Shaping a minibinder against a LEA-2 domain protein

A protein surface made of strands and loops poses an awkward chemical problem. Its polar groups are already well served by water, so a binder has to replace each hydrogen bond it takes away, while also finding enough nonpolar surface to bury. Here an 87-residue minibinder faces that problem on a late embryogenesis abundant protein LEA-2 subgroup domain-containing protein from Cytophagales.

Target sequence: MTTLIVFSTACSTAPATEPLPNVPDQYEVRNIQYFLAPTDRIDTLTVQLKGINVQNPTNTLTTQQVEVTFDELVKTSQFSFDKTTPLPNQLDLTQIEVPVPRSWNGGNSFDFFSKKFPLSSIQQRQPYGANEKQTVAIKIPPKSSIAISRQIDSYLLTCSFQATIENKMTGQSFPLSGKWQGLLRYNNASTSLKESPL

Starting binder: MRFLDPKLVLREDSSGSFSASVVPNTSDDGFPHDGKIRNIVNLQRESPNTASLTIEIVDEDTGDRETYDVTATLTKKDGVREYVIIF

Folding the sequences together gives this model.
Amino acid sequence: MTTLIVFSTACSTAPATEPLPNVPDQYEVRNIQYFLAPTDRIDTLTVQLKGINVQNPTNTLTTQQVEVTFDELVKTSQFSFDKTTPLPNQLDLTQIEVPVPRSWNGGNSFDFFSKKFPLSSIQQRQPYGANEKQTVAIKIPPKSSIAISRQIDSYLLTCSFQATIENKMTGQSFPLSGKWQGLLRYNNASTSLKESPL
Amino acid sequence: MRFLDPKLVLREDSSGSFSASVVPNTSDDGFPHDGKIRNIVNLQRESPNTASLTIEIVDEDTGDRETYDVTATLTKKDGVREYVIIF
Repeated sequence: MTTLIVFSTACSTAPATEPLPNVPDQYEVRNIQYFLAPTDRIDTLTVQLKGINVQNPTNTLTTQQVEVTFDELVKTSQFSFDKTTPLPNQLDLTQIEVPVPRSWNGGNSFDFFSKKFPLSSIQQRQPYGANEKQTVAIKIPPKSSIAISRQIDSYLLTCSFQATIENKMTGQSFPLSGKWQGLLRYNNASTSLKESPL
Repeated sequence: MRFLDPKLVLREDSSGSFSASVVPNTSDDGFPHDGKIRNIVNLQRESPNTASLTIEIVDEDTGDRETYDVTATLTKKDGVREYVIIF
């Protein structure tokens, strides 16, 4: 019976000495809250969209297919972090994605964008779904030209945030705070159409 | 955003050139709450007081679109007219 204790080497030592699959630390945001501090602001910027110019030199009403795009419209996100809490050296905040503001509803009430962004101090950009190219049919009167100009307002939010980063493997948590700056939303589209004789 | 009604502004200059502009009707706080972009495309004057247009409502996050062909009745004001959009 005795020596066969040693035979256990064949049985188990390999599995026992083999580490479990290394499960890396899993950092995630447990809570994130956004708010307006006294120095926070919303900046409005008017964006000029690409113009459209079409002509109908004929004597009959025509329809032309015209490409319309919002390809200038992008969602942005940029964090800046307060220096108050040391983080683990191996923590890469950019691997953690969080919801970001889409709209401000007054006070500290925010709705969130449909996609998450990394906790990054470098500006991140994602296209809005609205910036796809579209082809529209434009009716042009006889012997006429049509010029279409468009602009839209963008709202750049600078706000504050507080969050808790948690290591799911150890349960250790760290506070994180700072500022968020990003495009809040677009609105107030202004379209000008001018019809002129040829 | 059903709380913001864009204004249709019609201009006719002394030469008879016709132009139309859609001007946003900004609320006092400037923050519409529904995340929709409202485009007016394909605007055509039908009579002195009516216009036909295509309204496109686009969800800015998803790009989902709805389009409406409407006739706007233009009412009122010193060369500047307002209209009600009926969906």

All structures and binding outcomes here are computational estimates, and none has been measured. Each mutant is compared with the parent sequence, meaning the best design up to that point. The first parent is the starting binder, which the model cannot place on the target with confidence.

Problem: What does N39L, which swaps an amide for a hydrocarbon in the binder's third strand, do to binding?

Solution: It is expected to reduce affinity. Neither the parent nor the mutant has a reliable bound position, so the comparison is uncertain and no contact can explain it. N39 stays.

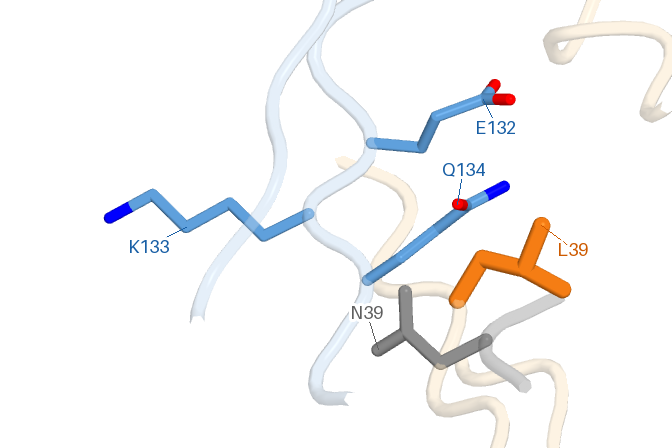
N39L near target E132, K133 and Q134, with the old binder laid onto the new pose; in the close-ups the old side chain is gray, the new one orange and the target's residues blue. Dashes in these pictures mark polar contacts in a single prediction; a bond that most other predictions lack is treated as absent in the text.

Problem: How does the binder respond to I37T, in the same strand?

Solution: This mutation is expected to enhance affinity greatly. A binder that had no dependable placement now has one, with T37 lightly brushing target L73, Y128, I152 and Y186. Threonine keeps isoleucine's strand-friendly branched shape but is smaller and carries a hydroxyl. It may fit where isoleucine crowds the target, although such faint contacts do not explain so large a gain. The I37T mutant becomes the parent sequence.

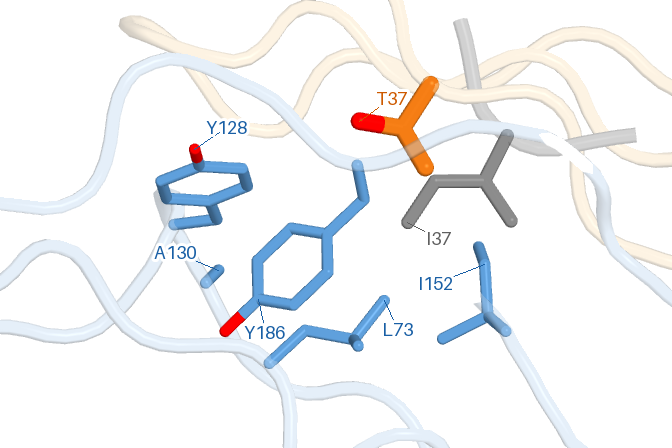
I37T with target L73, Y128, A130, I152 and Y186.

Problem: What happens when A20Y puts an aromatic ring on the binder's second strand?

Solution: A large reduction in affinity is expected. In the parent, A20 makes a backbone-to-backbone hydrogen bond with target T191, as paired strands do in a sheet. With tyrosine, the complex can no longer be modelled confidently. Strand pairing needs a close approach, and the ring plausibly blocks it. Alanine is kept.

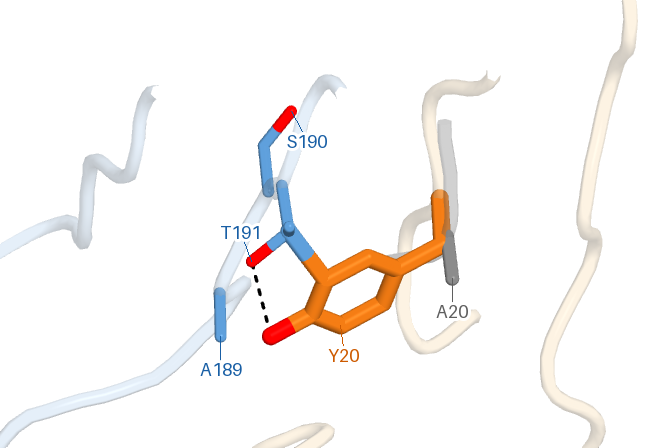
A20Y with target A189, S190 and T191.

Problem: What follows from D34V, which replaces an acid in a binder loop with a nonpolar side chain?

Solution: Affinity is expected to fall sharply. D34 has no consistent partner on the target, whereas V34 rests against target N105 and D111, and binder P24 gains contact with target N188. Added contact need not be useful contact: valine may shield these polar groups from water without offering a hydrogen bond. Aspartate may also help shape its own loop. D34 remains.

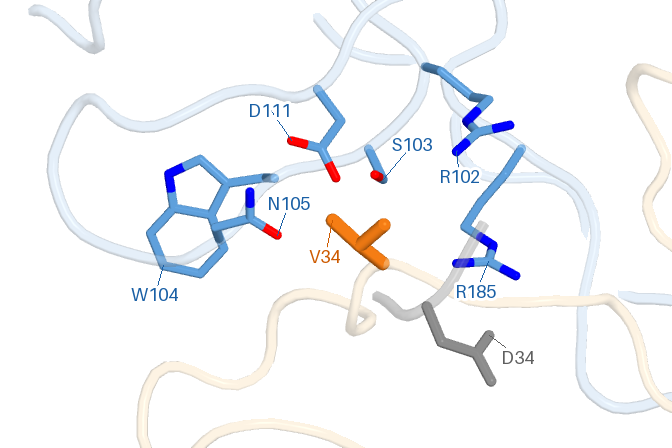
D34V with target R102, S103, W104, N105, D111 and R185.

Problem: How does Q44E, an amide-to-acid change in the binder's fourth strand, fare?

Solution: It is expected to reduce affinity greatly. Q44 hydrogen bonds to the backbone of target A137 and K139, and the mutant has no trustworthy pose. Glutamate has nearly the same shape as glutamine, but its charged form can only accept hydrogen bonds. The likely trouble is the loss of a donor for the target's backbone carbonyls. Glutamine stays.

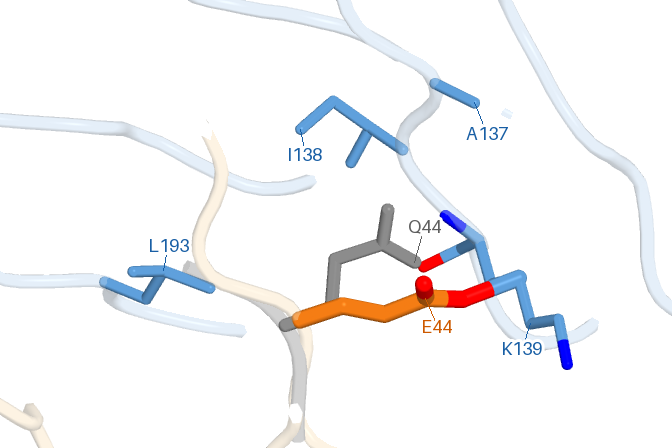
Q44E with target A137, I138, K139 and L193.

Problem: What is the effect of I40L, which exchanges one isomer for another in the binder's third strand?

Solution: The expected loss of affinity is large. I40 lies against target A189, S190 and T191, and with leucine the model loses confidence in the binder's placement. Leucine is similarly greasy, but it branches one carbon farther from the backbone and favors strands less. This suggests that the position depends on shape as well as hydrophobicity. I40 is retained.

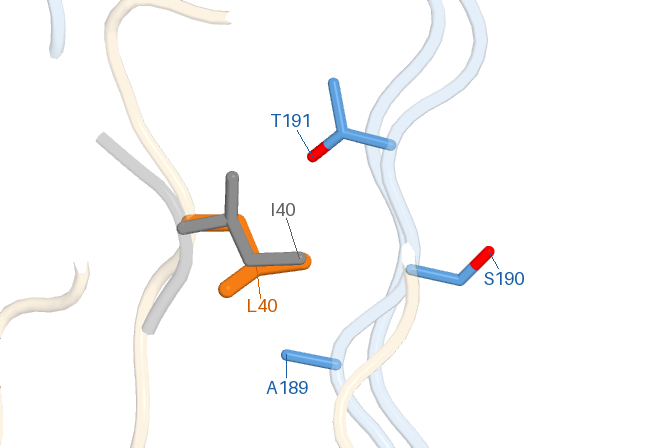
I40L with target A189, S190 and T191, the mutant laid onto the parent's pose.

Problem: What does H33I, in a binder loop, mean for the interface?

Solution: This mutant is expected to bind much more weakly. H33 sits against target R185, while I33 finds no lasting contact. Elsewhere, binder R65 loses its hydrogen bond to the backbone of target A130. A flat, polar ring may suit the arginine better than a branched hydrocarbon does, and the second loss hints that the disturbance spreads. Histidine stays.

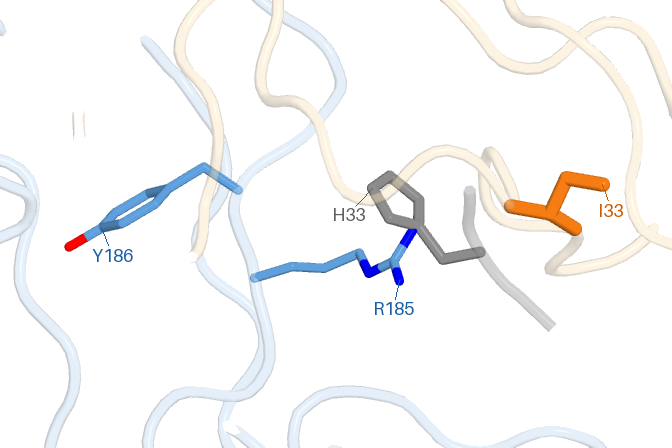
H33I with target R185 and Y186.

Problem: What happens with I40T, which puts a small polar residue in the binder's third strand?

Solution: The mutation is expected to reduce affinity by a wide margin. The parent's contact with target A189, S190 and T191 again gives way to a complex that cannot be modelled reliably. Threonine preserves the branch point and leucine preserves the nonpolar bulk, yet neither substitutes for isoleucine. Position 40 appears to need both features, and I40 is kept.

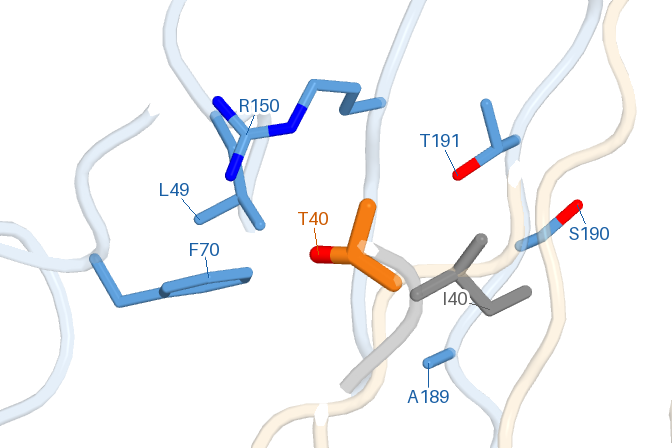
I40T with target L49, F70, R150, A189, S190 and T191, the mutant laid onto the parent's pose.

Problem: How does E60W, which brings the largest side chain into a binder loop, affect binding?

Solution: Affinity is expected to stay about the same. E60 leans on target Y128, and tryptophan extends that contact to target F70, L73, A130 and N131. Binder P32 also gains contact with target R185 and N187, and binder T37 settles against target Y186. The extra burial may be offset by covering polar groups or giving up the charge, but the contacts alone do not show why it brings no gain. E60 remains.

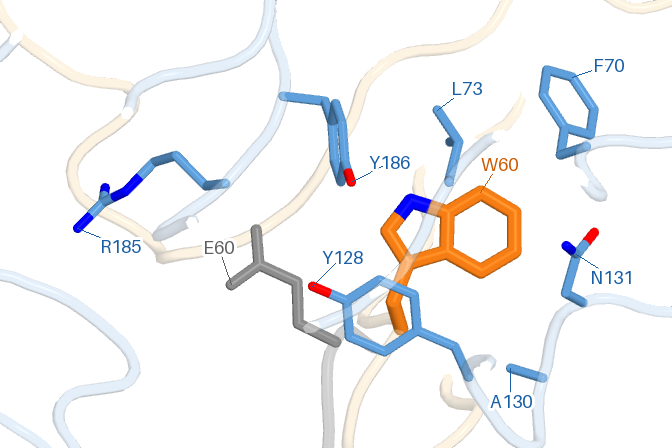
E60W with target F70, L73, Y128, A130, N131, R185 and Y186.

Problem: What comes of S17Y, in the binder's second strand?

Solution: Little change in affinity is expected. S17 only grazes target L193 and K194, while Y17 lies against K194, whose long carbon chain can support a ring. Meanwhile binder F31 loses contact with target R185. The gain and loss may roughly cancel, and serine is kept.

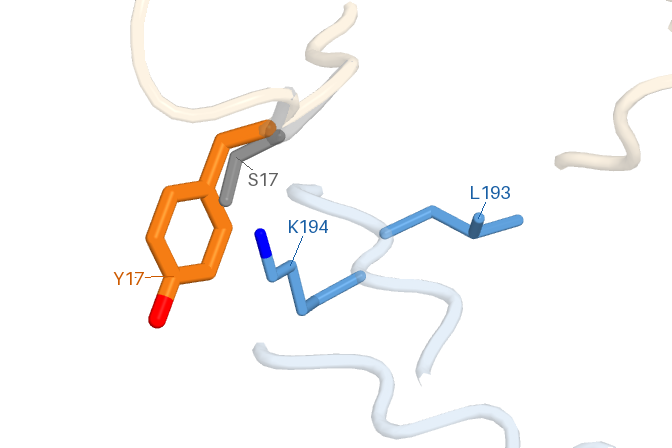
S17Y with target L193 and K194.

Problem: How does the binder fare with D61Q, which makes a loop residue longer and neutral?

Solution: It is expected to lose a great deal of affinity. D61 forms a salt bridge with target R102 and nestles against target F113 and S114. Glutamine still touches R102 and S114 and hydrogen bonds to the backbone of target F112, but it cannot make the ion pair. Binder Q44 and R65 also lose their hydrogen bonds to the backbone of target K139 and A130, respectively. A new salt bridge between binder E60 and target R185 does not make up the difference. The short acid seems to anchor this loop, and it stays.

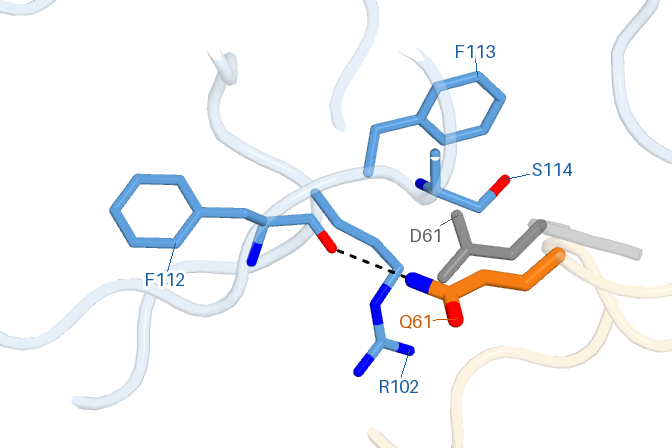
D61Q with target R102, F112, F113 and S114.

Problem: What does E60F, with a single aromatic ring in that loop, do?

Solution: It is expected to reduce affinity. Where E60 meets target Y128, F60 also reaches target F70 and L73 and makes a backbone-to-backbone hydrogen bond with target A130. The pose shifts, however. Binder P24 gains contact with target N188, but binder N42 and L43 part from target V136 and T191, and binder R65 loses its salt bridge with target E132. Both rings tried at position 60 reach the same nonpolar patch, and phenylalanine seems to do so at the expense of the rest of the interface. Glutamate is retained.

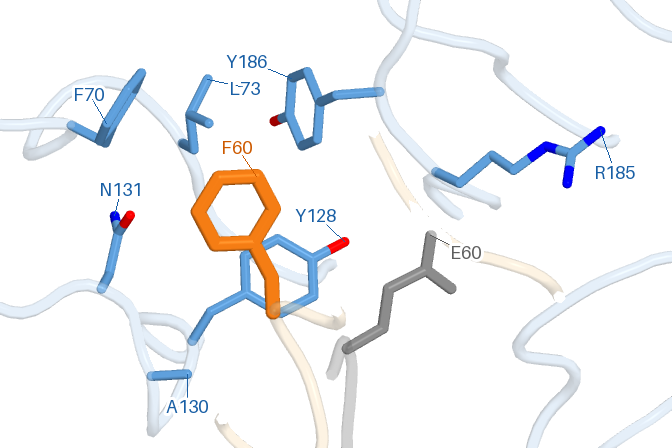
E60F with target F70, L73, Y128, A130, N131, R185 and Y186.

Problem: What is the result of S21Y, in the binder's second strand?

Solution: Weaker binding is expected. S21 both touches and hydrogen bonds to target S190, and tyrosine keeps only the touch. Binder F18 gains contact with target L193, as does binder T37 with target L73 and Y186, but binder N39 and N42 lose target F70 and V136. Tyrosine's hydroxyl probably sits too far out to replace serine's, and its bulk may nudge the binder aside. S21 stays.

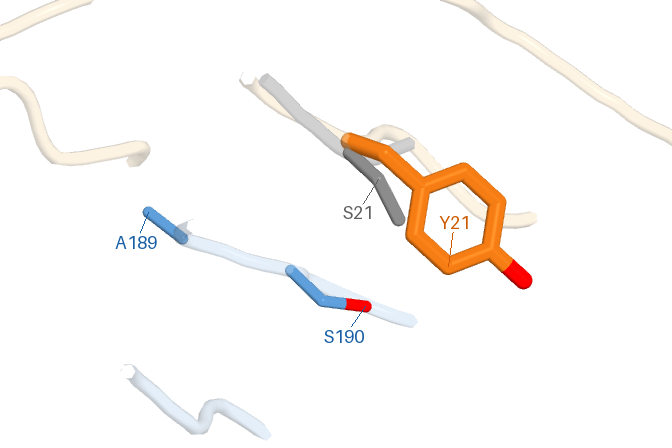
S21Y with target A189 and S190.

Problem: How does P24R, which places a flexible, positive side chain in a binder loop, play out?

Solution: This mutation is expected to lower affinity. Proline and arginine both just skim target N187 and N188, so the contacts do not account for the difference. One possibility is that proline's rigid ring holds the loop in a useful shape. P24 is kept.

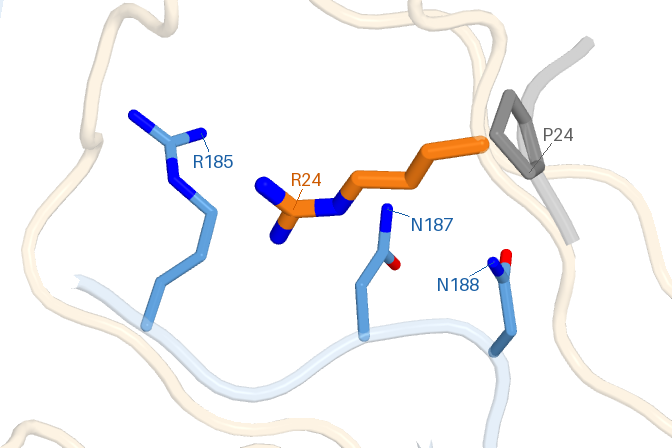
P24R with target R185, N187 and N188.

Problem: What does S19T, which adds a methyl group in the binder's second strand, do to binding?

Solution: It is expected to enhance affinity. S19 simply rests against target S192, whereas T19 hydrogen bonds to it. Binder S21 loses its close packing with target S190, though their hydrogen bond survives. Threonine favors strands, and its methyl group may help hold the hydroxyl toward its partner. This mutant, which also carries I37T, becomes the parent sequence.

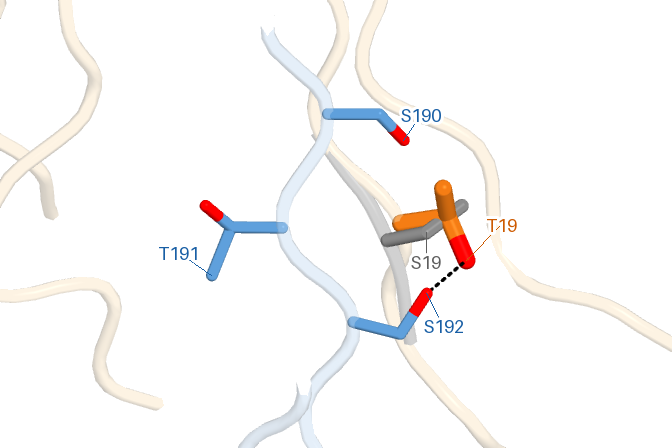
S19T with target S190, T191 and S192.

Problem: What happens when G30N gives a side chain to a glycine in a binder loop?

Solution: Affinity is expected to be essentially unchanged. Neither residue makes a persistent contact with the target. Asparagine can adopt many of the unusual backbone angles that glycine allows, which may be why the loop accepts it. G30 stays.

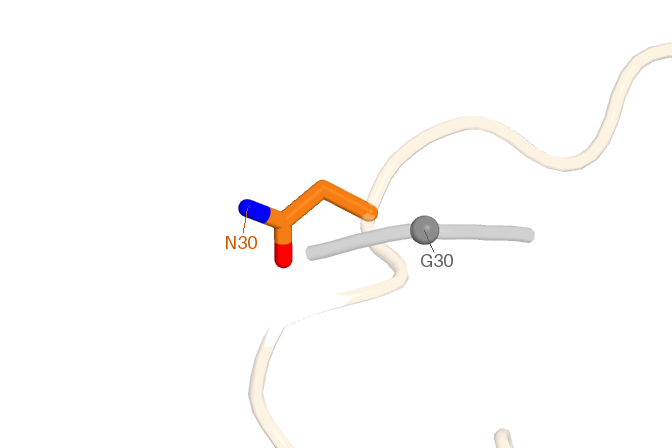
G30N, with no target residue close enough to be drawn.

The best design overall carries I37T and S19T. It is expected to bind far more strongly than the starting binder, and its interface is predicted with confidence.

Final binder: MRFLDPKLVLREDSSGSFTASVVPNTSDDGFPHDGKTRNIVNLQRESPNTASLTIEIVDEDTGDRETYDVTATLTKKDGVREYVIIF

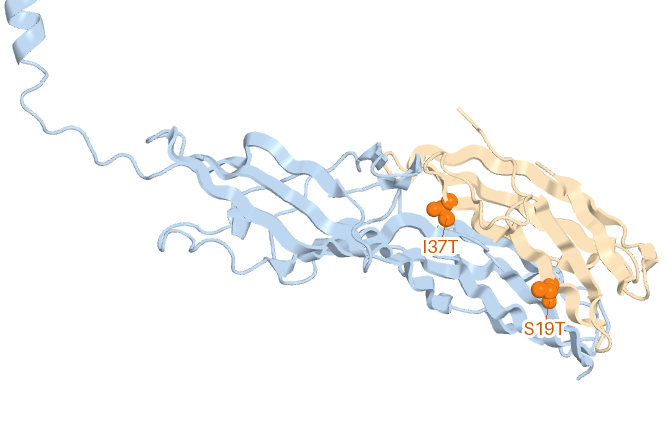
The final complex, with the target pale blue, the binder pale orange and the side chains that differ from the start as orange spheres.

For this target, the predictions favor a binder that pairs a strand with the stretch from N188 to L193. Binder F18, A20 and V22 supply the backbone hydrogen bonds, while the short hydroxyl side chains of T19 and S21 bond to target S192 and S190. Position 20 does best small. Binder I40 backs up the pairing with a nonpolar side chain branched next to the backbone, and L43 adds contact with target T191 and L193. At position 37, the smaller, more polar threonine is favored over isoleucine.

Around that core, the models favor matched polar partners: an acid at binder 61 for target R102, and an amide at binder 44 for the backbone of target A137 and K139. Binder E46 pairs with target K139, while E56, E60 and R65 hydrogen bond to target Q134, Y128 and A130, respectively. Binder N39 and V41 meet target F70, and F31 and P32 meet target R185, with histidine preferred at neighboring position 33.

The predictions argue against large rings at binder 20 and 21, leucine or threonine at 40, a negative charge at 44 and a neutral side chain at 61. They also disfavor the hydrocarbons tried at 33 and 34, and arginine in place of P24. Aromatics at 17 and 60 add contact without a predicted benefit, so on this surface the models reward a close fit and well-placed polar groups more than added bulk.